# Tuning an antibody Fv against a Flavobacteriales DUF86 protein

The target is a DUF86 domain-containing protein from a Flavobacteriales bacterium: MSEVRSDRVLIEHILEAIDQVLHYTKGMDLRAFLDNRLVQDGVIRNFMVMGEATKRISSEVRSAYPNVEWKKIAGMRDKLVHDYLGIDKHAVWLTVERVLPDARKRLEEIKDQLD

The starting Fv, numbered sequentially along each chain, is: VH: QVQLQQSDAELVKPGASVKISCKASGYTYKIDFTHWAKQKPEQGLEWIGYIIAHLGIIKYNEKFKGKATLTADKSSSTAYMQLNSLTSEDSAVYFCKRFGLPHWGQGTTLTVSS VL: DIQMTQSPASLSVSVGETVTITCRASENADYDLAWYQQKQGKSPQLLVYAASDLADGVPSRFSGSGSGTQYSLKINSLQSEDFGSYYCQHDDDGPLTFGGGTRLEIK

The predicted pose of the binder on its target:
Amino acid sequence: MSEVRSDRVLIEHILEAIDQVLHYTKGMDLRAFLDNRLVQDGVIRNFMVMGEATKRISSEVRSAYPNVEWKKIAGMRDKLVHDYLGIDKHAVWLTVERVLPDARKRLEEIKDQLD
Amino acid sequence: QVQLQQSDAELVKPGASVKISCKASGYTYKIDFTHWAKQKPEQGLEWIGYIIAHLGIIKYNEKFKGKATLTADKSSSTAYMQLNSLTSEDSAVYFCKRFGLPHWGQGTTLTVSS
Amino acid sequence: DIQMTQSPASLSVSVGETVTITCRASENADYDLAWYQQKQGKSPQLLVYAASDLADGVPSRFSGSGSGTQYSLKINSLQSEDFGSYYCQHDDDGPLTFGGGTRLEIK
């Protein structure tokens, strides 16, 4: 399955981006995040990487793990790029806080099962 | 190389039930995901449903709820589809497709004859 | 649910000609579209996945294209072994939808 090998590499890229976001935000709360443009920019860039890589994951893998919110992860880039009034930094923070830890866990499991 | 083998053709009477098997010999993936589809003679393909055995998830096309029941046996790498209350409209070739394989199984022909 | 409308339903052509088969989705299919070839009495065999990627072992005379709601399969320089039926398939993160099929007959 040529498609499955590429999927594993894409998941590795997503996991690396998540790890960078968690590293950049380590020890922060929302107020600290809102006051730090450099961290905001680093997080937003990694959301774009996650979104792009997720769009390239095969439908076969996405269908085998319907418990992952693939469309939300894939849409991170599009949502950020098309915000006419600027980026909703509170929503970005909620994603870091509430979405990424579970997504990381599930993507690690998928990576291991594609090994 | 993985071999995908479906059970033999069936000839049955209206009102009966049948159970069609789909066995993947040599299959080593931990992912156990099977689609089923129906094809009436000289007609197109119609999706019945899937079973994701490694997650305990089953999803049916609404048209086949109550008609089809999907199960799987992880120890034998075999997926099953039971078709209930058979009528002539159920006469078709039934195909399975397993995760990681590029083609559908060889098909199981079901003939429901009065 | 997304509906797939495939055309033409049948086509009679000569060896060496170029054939295009189309599939229209009722909603954005987001490149999750595959093409299958089915010879009479056989199971469907994958030709194209992800709208444009050729499956292993498929001759380069086959190509897939399209986006959004419009997708096409093209067969350049048709060969005698290419006759049979062709189906598009959309995968909506699990649920599958097939086009109605195209029967390709060689003159």

All structures and binding effects described here come from computation, and none has been measured.

## The VH loops around target Ala64 and Tyr65

Looking at VH His54Tyr, the predicted binding verdict is strongly unfavorable. In the starting design, which is our first baseline, this CDR-H2 histidine hydrogen bonds to the backbone of target Ala64 and rests against target Tyr65. The mutant has no reliable bound structure. Tyrosine keeps a ring but puts its polar group farther out, so it plausibly cannot make the same bond.

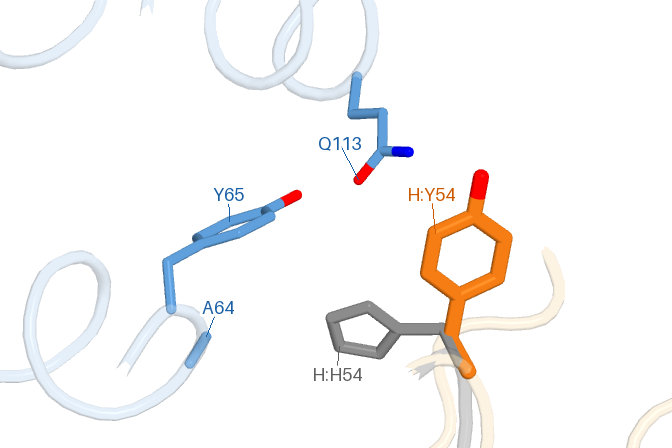
VH His54Tyr laid onto the baseline pose near target Ala64, Tyr65 and Gln113, with the old side chain gray, the new one orange and target residues blue. The close-ups each come from a single predicted structure, whose polar contacts are dashed; the text goes by what most predictions agree on, which may be fewer bonds.

Next comes VH Tyr29Phe, His54Asp and Pro102Ala with VL Leu96Trp. Predicted outcome: a large loss of affinity. In the baseline, VH Tyr29 and Pro102 only graze target Met1, and VL Leu96 has no consistent partner. That makes the loss of the VH His54 contacts the natural suspect, but with four replacements and no dependable model of the complex, the blame stays unassigned.

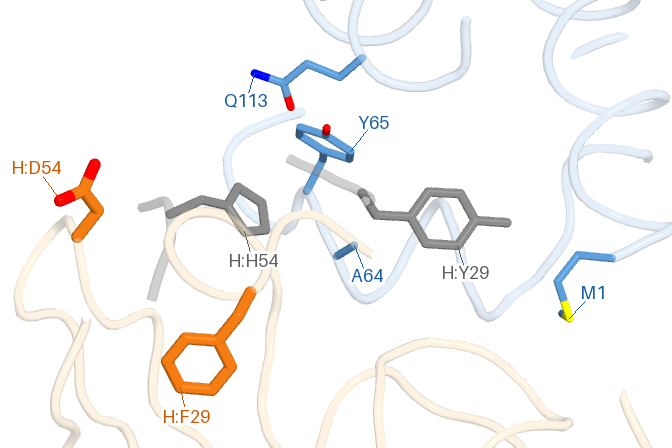
VH His54Asp and Tyr29Phe overlaid on the baseline pose, with target Met1, Ala64 and Tyr65.

Relative to the baseline, VH Tyr29Trp and Ile52Ser with VL Asp32Asn and Asp91Thr is predicted to bind far worse. VH Ile52 normally lies against target Ala64 and Pro66, VL Asp32 forms a salt bridge with target Arg62, and VL Asp91 hydrogen bonds to target Ser59 and Ser63. Giving up nonpolar surface and two negative charges together may be why this mutant cannot be placed with confidence.

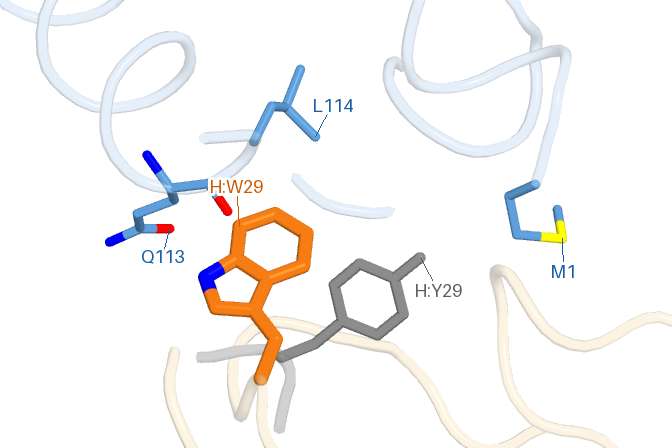
VH Tyr29Trp overlaid on the baseline pose, with target Met1, Gln113 and Leu114.

## CDR-H3 and CDR-L3 near target Glu60 and Arg62

For VH Gly100Pro, the computed verdict on binding is strongly unfavorable. This CDR-H3 glycine uses its backbone to hydrogen bond with target Glu60. Proline has no amide hydrogen and restricts the shape of the loop, and either property could explain why no convincing binding mode emerges.

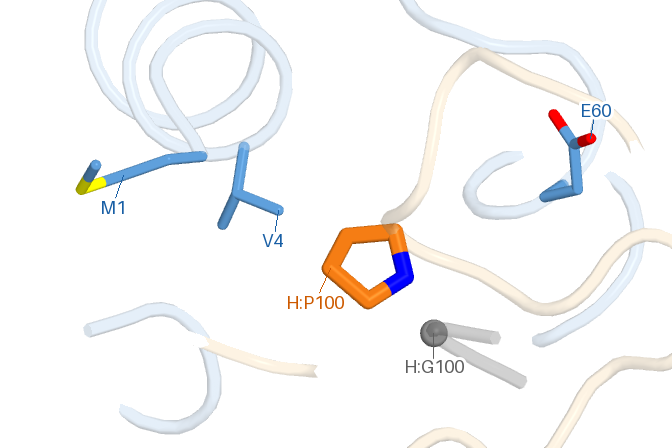
VH Gly100Pro beside target Met1, Val4 and Glu60.

At the same position comes VH Gly100Asn. Predicted outcome: a large drop in affinity. Asparagine keeps the backbone amide that could bond to target Glu60, yet the mutant's placement is again uncertain. This suggests that the loop needs glycine's small size or its unusual backbone freedom.

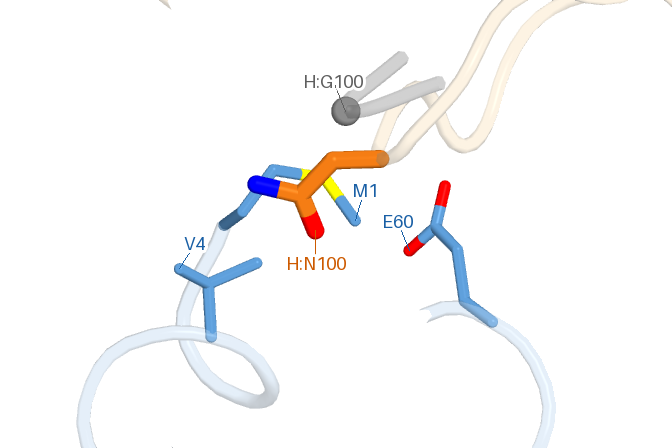
VH Gly100Asn overlaid on the baseline pose, with target Met1, Val4 and Glu60.

Compared with the baseline, VL Asp93Thr is expected to bind much more weakly. The CDR-L3 aspartate forms a salt bridge with target Arg62, and the mutant yields no trustworthy complex. Threonine removes the charge and is presumably too small to offer much in exchange.

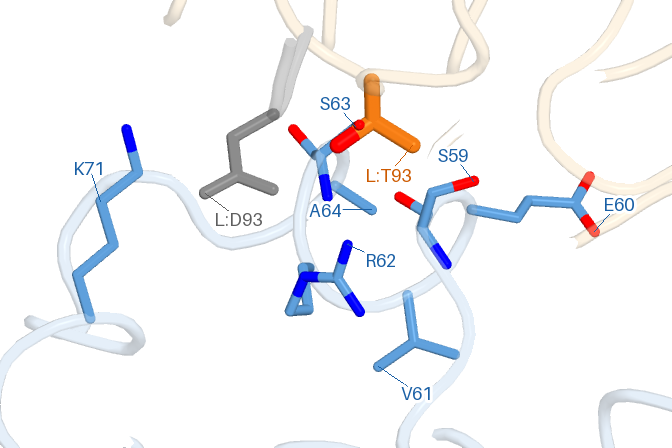
VL Asp93Thr overlaid on the baseline pose, with target Arg62, Ser63 and Lys71 among the residues drawn.

Looking at VH Ile52Val, Leu55Lys and Phe99Tyr with VL Asp93Trp, the predicted binding verdict is favorable, and this mutant becomes the baseline. VH Phe99 sits against target Glu60, Val61, Ala64 and Leu114. The tyrosine keeps all but Ala64, adds target Glu3 and Val4, and hydrogen bonds to target Asp7. VL Trp93 trades the salt bridge for broad contact with target Arg62, Trp70, Lys71 and Ala74, plus a backbone hydrogen bond to target Ser63. An indole suits such a patch because arginine and lysine have long hydrocarbon stems. VH Val52 still touches target Ala64 but no longer Pro66, while VH Lys55 lies on target Tyr65 just as the leucine does.

The Fv also shifts. VH Tyr29, Phe33 and Tyr50 pick up target Val4, Glu60 and Ser63, respectively. Meanwhile VH Phe33 leaves target Ala64, VH Gly100 loses its bond to target Glu60, and VL Asp92 loses its salt bridge with target Lys71. All four replacements are carried forward, and this result alone credits none individually.

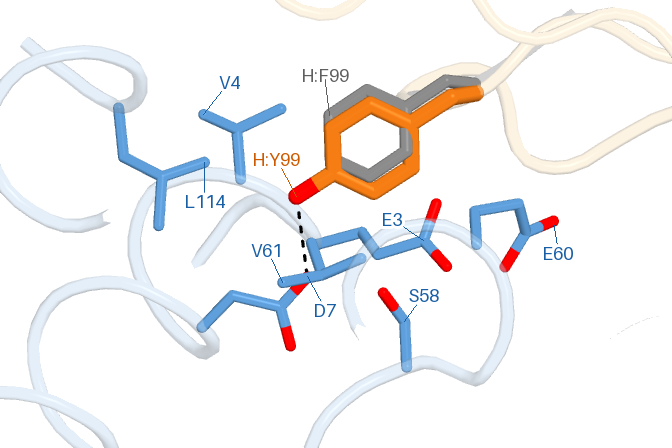
VH Phe99Tyr, with the old binder laid onto the new pose, among target Glu3, Val4, Asp7, Glu60, Val61 and Leu114.

## The surface around target Glu3, Val4 and Asp7

Now take VH Tyr99Asn. Predicted outcome: a large loss of affinity. The tyrosine spans target Glu3, Val4, Glu60, Val61 and Leu114 while bonding to Asp7. Asparagine can form hydrogen bonds too, but it is probably too short to cover that surface, and no clear bound arrangement is found.

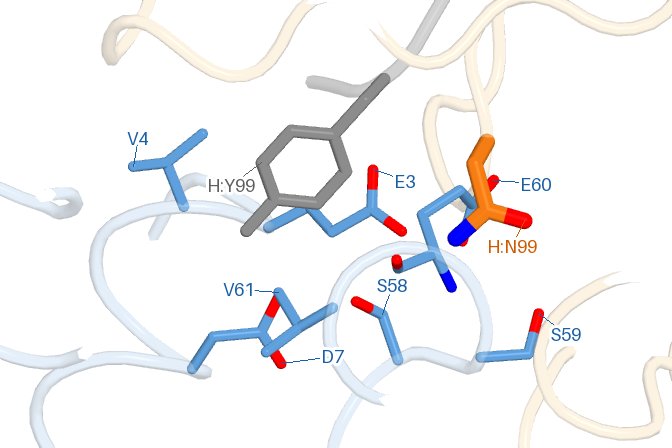
VH Tyr99Asn overlaid on the baseline pose, with target Val4, Asp7, Glu60 and Val61.

Relative to the baseline, VH Gly100Glu is predicted to bind far worse. Since the shift, the glycine backbone bonds to target Glu3. The mutant's geometry is too uncertain to read. Repulsion from that acidic neighbor may contribute, but neutral proline and asparagine also fail in the starting design, so poor tolerance of a side chain is the simpler inference.

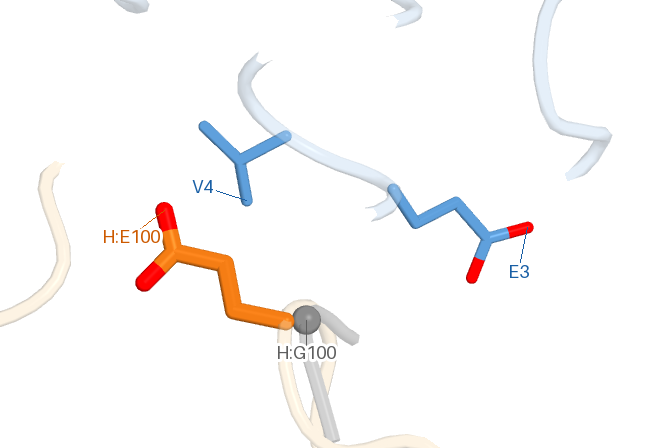
VH Gly100Glu beside target Glu3 and Val4.

For VH Tyr29Trp, Lys30Tyr and Tyr99Met with VL Gly94Asn, the modelled binding verdict is strongly unfavorable. All four positions make contacts in the baseline: VH Tyr29 with target Val4, VH Lys30 with target Gln113, VH Tyr99 with its usual partners, and the VL Gly94 backbone with target Ser63. Methionine cannot reproduce the tyrosine's bond to target Asp7, but without a credible structure that is only one candidate cause.

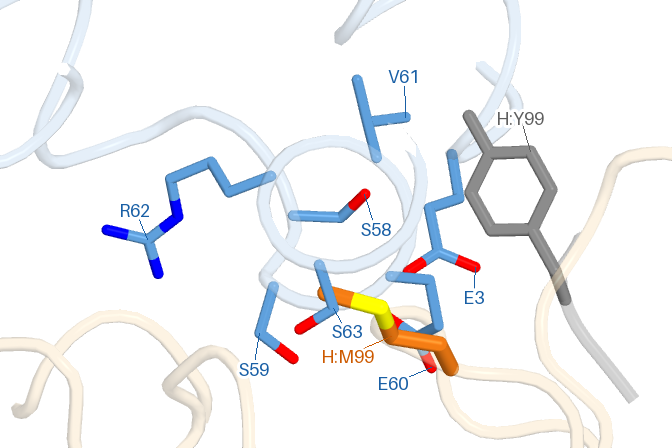
VH Tyr99Met overlaid on the baseline pose, with target Glu3, Glu60 and Val61.

The next mutant combines VH Phe33Leu and Tyr99Trp with VL Asp30Gln and Asp91Leu. Predicted outcome: a steep fall in affinity. In the baseline, VH Phe33 leans on target Glu60 and Ser63, and VL Asp91 hydrogen bonds to target Ser59, which a leucine side chain cannot do. VL Asp30 pairs with target Lys55 but also sits near target Asp78, so neutralizing it should remove both an attraction and a repulsion. Tryptophan may also be too bulky at VH position 99. The complex is poorly defined, and these effects cannot be separated.

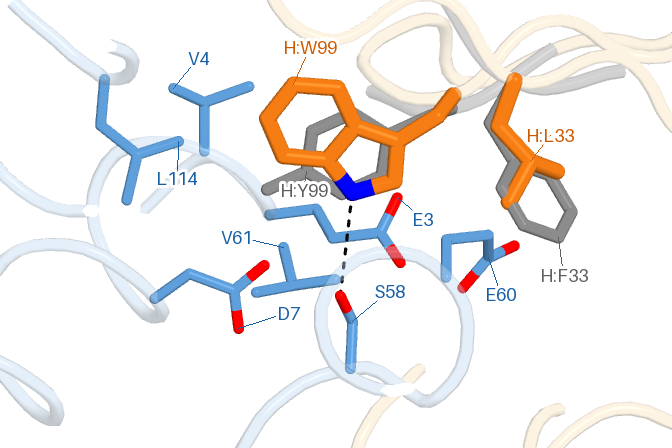
VH Tyr99Trp and Phe33Leu with target Val4, Asp7, Glu60, Val61 and Leu114.

## Across the VH face, from target Tyr65 to Asp7

Against the baseline, VH Phe33Tyr, Lys55Asn and Tyr99Phe with VL Trp93Asp is expected to bind worse. VH Phe99 lacks the tyrosine's contacts with target Asp7 and Glu3, and VL Asp93 recovers the salt bridge to target Arg62 at the cost of the broad tryptophan contact. VH Tyr50 and Val52 come away from target Ser63 and Ala64, and VH His54 loses a hydrogen bond to target Tyr65.

There are gains as well. VH Tyr33 bonds to target Ser63 and touches Ala64, while VH Asn55 swaps contact with target Tyr65 for a bond to the Ala64 backbone. VL Asp32 bonds to target Ser59, and VL Tyr49 engages target Met1 and Glu3. These mostly polar additions apparently do not cover the losses.

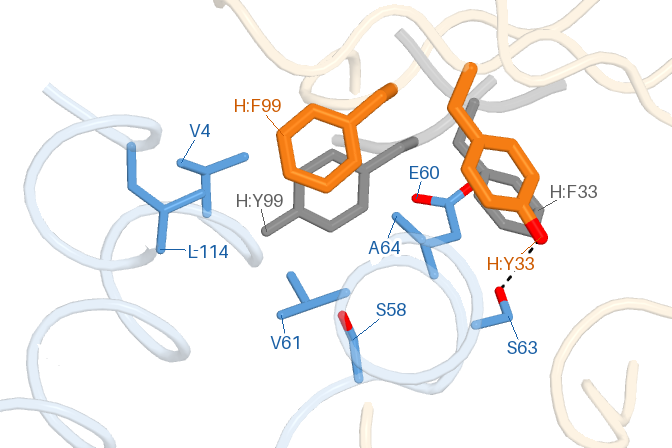
VH Tyr99Phe and Phe33Tyr with target Val4, Glu60, Ser63, Ala64 and Leu114.

Looking at VH Lys55Leu, the predicted binding verdict is strongly unfavorable. This single reversion leaves no well-defined complex, which supports keeping lysine in the current background. The contacts do not explain why, since both lysine here and leucine in the starting design lie against target Tyr65.

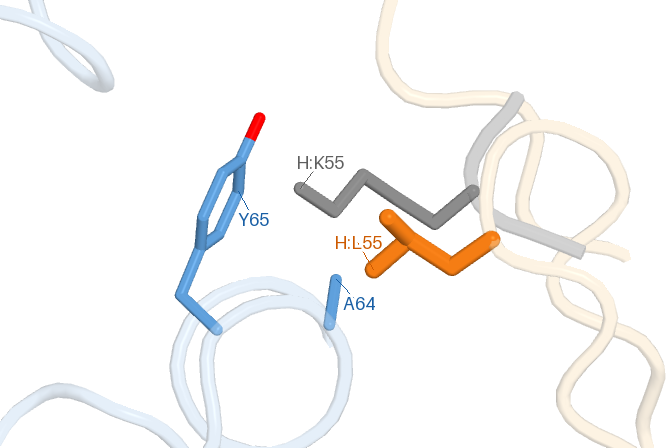
VH Lys55Leu beside target Ala64 and Tyr65.

Then comes VH Tyr99Phe alone. Predicted outcome: a large loss of affinity. The ring still meets target Val4, Glu60, Val61 and Leu114, but the Asp7 hydrogen bond and the Glu3 contact disappear. The Fv moves, and VH Gly100 loses its bond to target Glu3. VL Asp30 is no longer close to target Asp78, but that is no rescue.

Only a hydroxyl is removed, so this is good evidence that it helps anchor the interface. The same replacement costs less within the earlier mutant carrying VH Tyr33 and Asn55, so the penalty seems to depend on context.

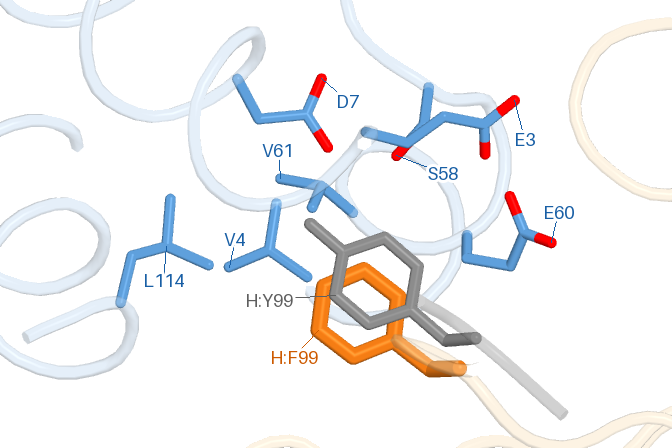
VH Tyr99Phe among target Glu3, Val4, Asp7, Glu60, Val61 and Leu114.

Relative to the baseline, VH Tyr29Glu, Tyr99Arg and Gly100Ala with VL Asp32Asn is predicted to bind far worse. It removes two rings that touch target Val4, adds a side chain where the backbone bonds to target Glu3, and neutralizes a partner of target Arg62. Arginine could in principle pair with the target's nearby acids, but this combination gives no reliable placement.

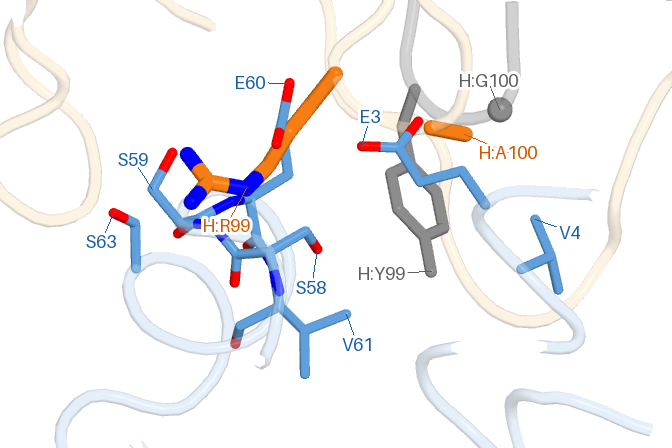
VH Tyr99Arg and Gly100Ala overlaid on the baseline pose, with target Glu3, Val4, Glu60 and Val61.

## CDR-H1 and CDR-H2 near target Ser59 to Ser63

For VH His35Arg, the computed binding verdict is favorable, and the replacement joins the baseline. The CDR-H1 histidine only brushes target Glu60, whereas arginine forms a salt bridge with it and hydrogen bonds to target Ser59. The longer, positively charged side chain seems to close a gap that histidine cannot.

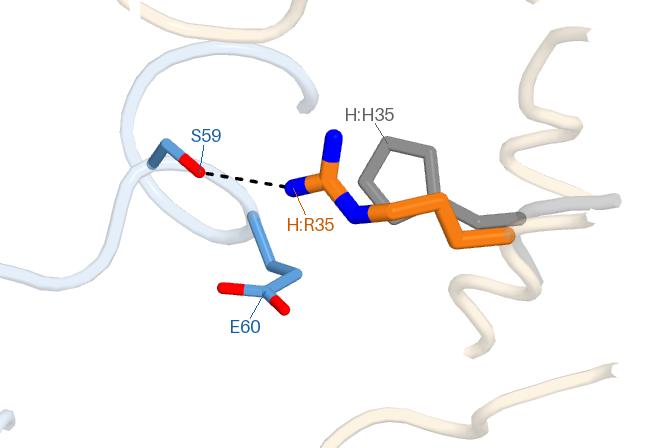
VH His35Arg beside target Ser59 and Glu60.

Next is VH Phe33Leu, Arg35His and Tyr99Phe with VL Trp93Asp. Predicted outcome: a large drop in affinity. The mutant takes away the groups that bond to target Glu60 and Asp7, the indole lying on target Trp70, and the ring against target Ser63. No convincing complex remains, plausibly because several supports go at once.

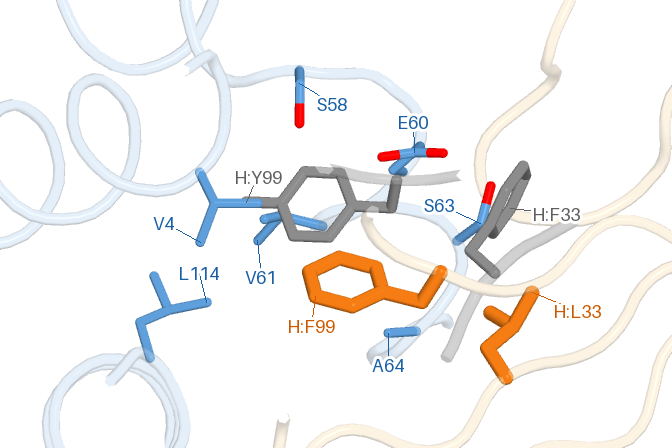
VH Tyr99Phe and Phe33Leu with target Val4, Glu60, Val61, Ser63 and Leu114.

Compared with the baseline, VH Tyr50Arg is expected to bind worse. The CDR-H2 tyrosine rests on target Ser63, and arginine hydrogen bonds to it instead. Elsewhere, VL Asp32 regains a salt bridge with target Arg62 and VL Asp56 touches target Met1, but VL Trp93 loses target Ala74. The contacts do not clearly account for the loss, though a flexible charged side chain may cost more to order and desolvate than its bond repays.

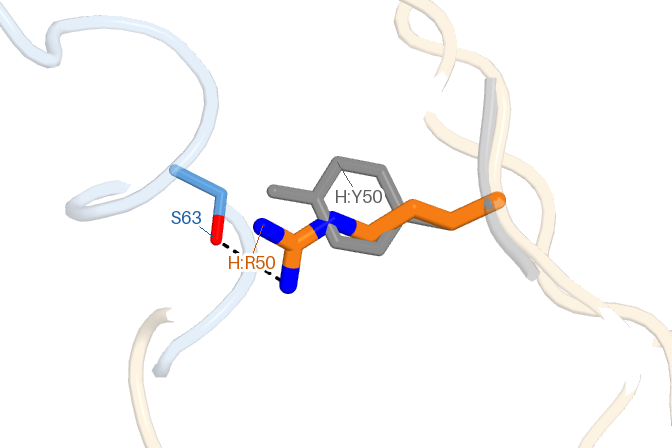
VH Tyr50Arg beside target Ser63.

## The whole interface

The best design carries VH His35Arg, Ile52Val, Leu55Lys and Phe99Tyr with VL Asp93Trp. It is predicted to bind far better than the starting Fv, although confidence in its modelled interface is only moderate.

Its sequence is: VH: QVQLQQSDAELVKPGASVKISCKASGYTYKIDFTRWAKQKPEQGLEWIGYIVAHKGIIKYNEKFKGKATLTADKSSSTAYMQLNSLTSEDSAVYFCKRYGLPHWGQGTTLTVSS VL: DIQMTQSPASLSVSVGETVTITCRASENADYDLAWYQQKQGKSPQLLVYAASDLADGVPSRFSGSGSGTQYSLKINSLQSEDFGSYYCQHDDWGPLTFGGGTRLEIK

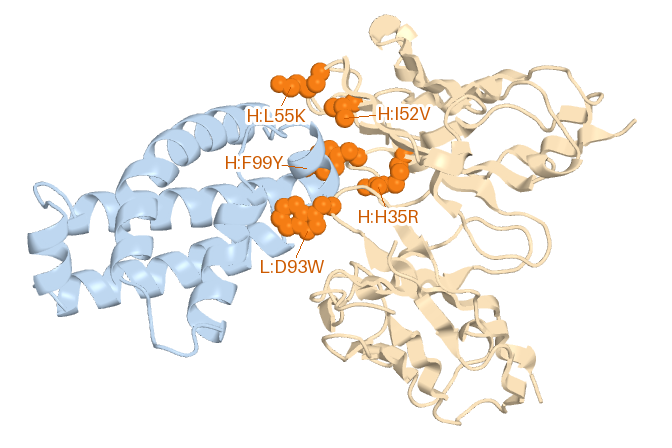
The final complex, with the target pale blue, the binder pale orange and side chains that differ from the start as orange spheres.

The predictions favor a tyrosine at VH 99, with its ring over target Val4, Val61 and Leu114 and its hydroxyl reaching Asp7. They also favor glycine at VH 100, a long positive side chain at VH 35 for target Glu60 and Ser59, and an aromatic ring at VH 50. Near target Tyr65 they prefer VH His54 and Lys55. At VL 93 they support tryptophan across target Arg62, Trp70, Lys71 and Ala74, although that replacement is never tested alone. VH Phe33 and VL Asp91 also look worth keeping, on the weaker evidence of combined mutants.

The changes to avoid, by these predictions, are adding a side chain at VH 100, removing the ring or hydroxyl at VH 99, returning VH 55 to leucine, and dropping the charge at VL 93 without supplying new contact surface. Trading established packing for extra hydrogen bonds is not predicted to pay off here either.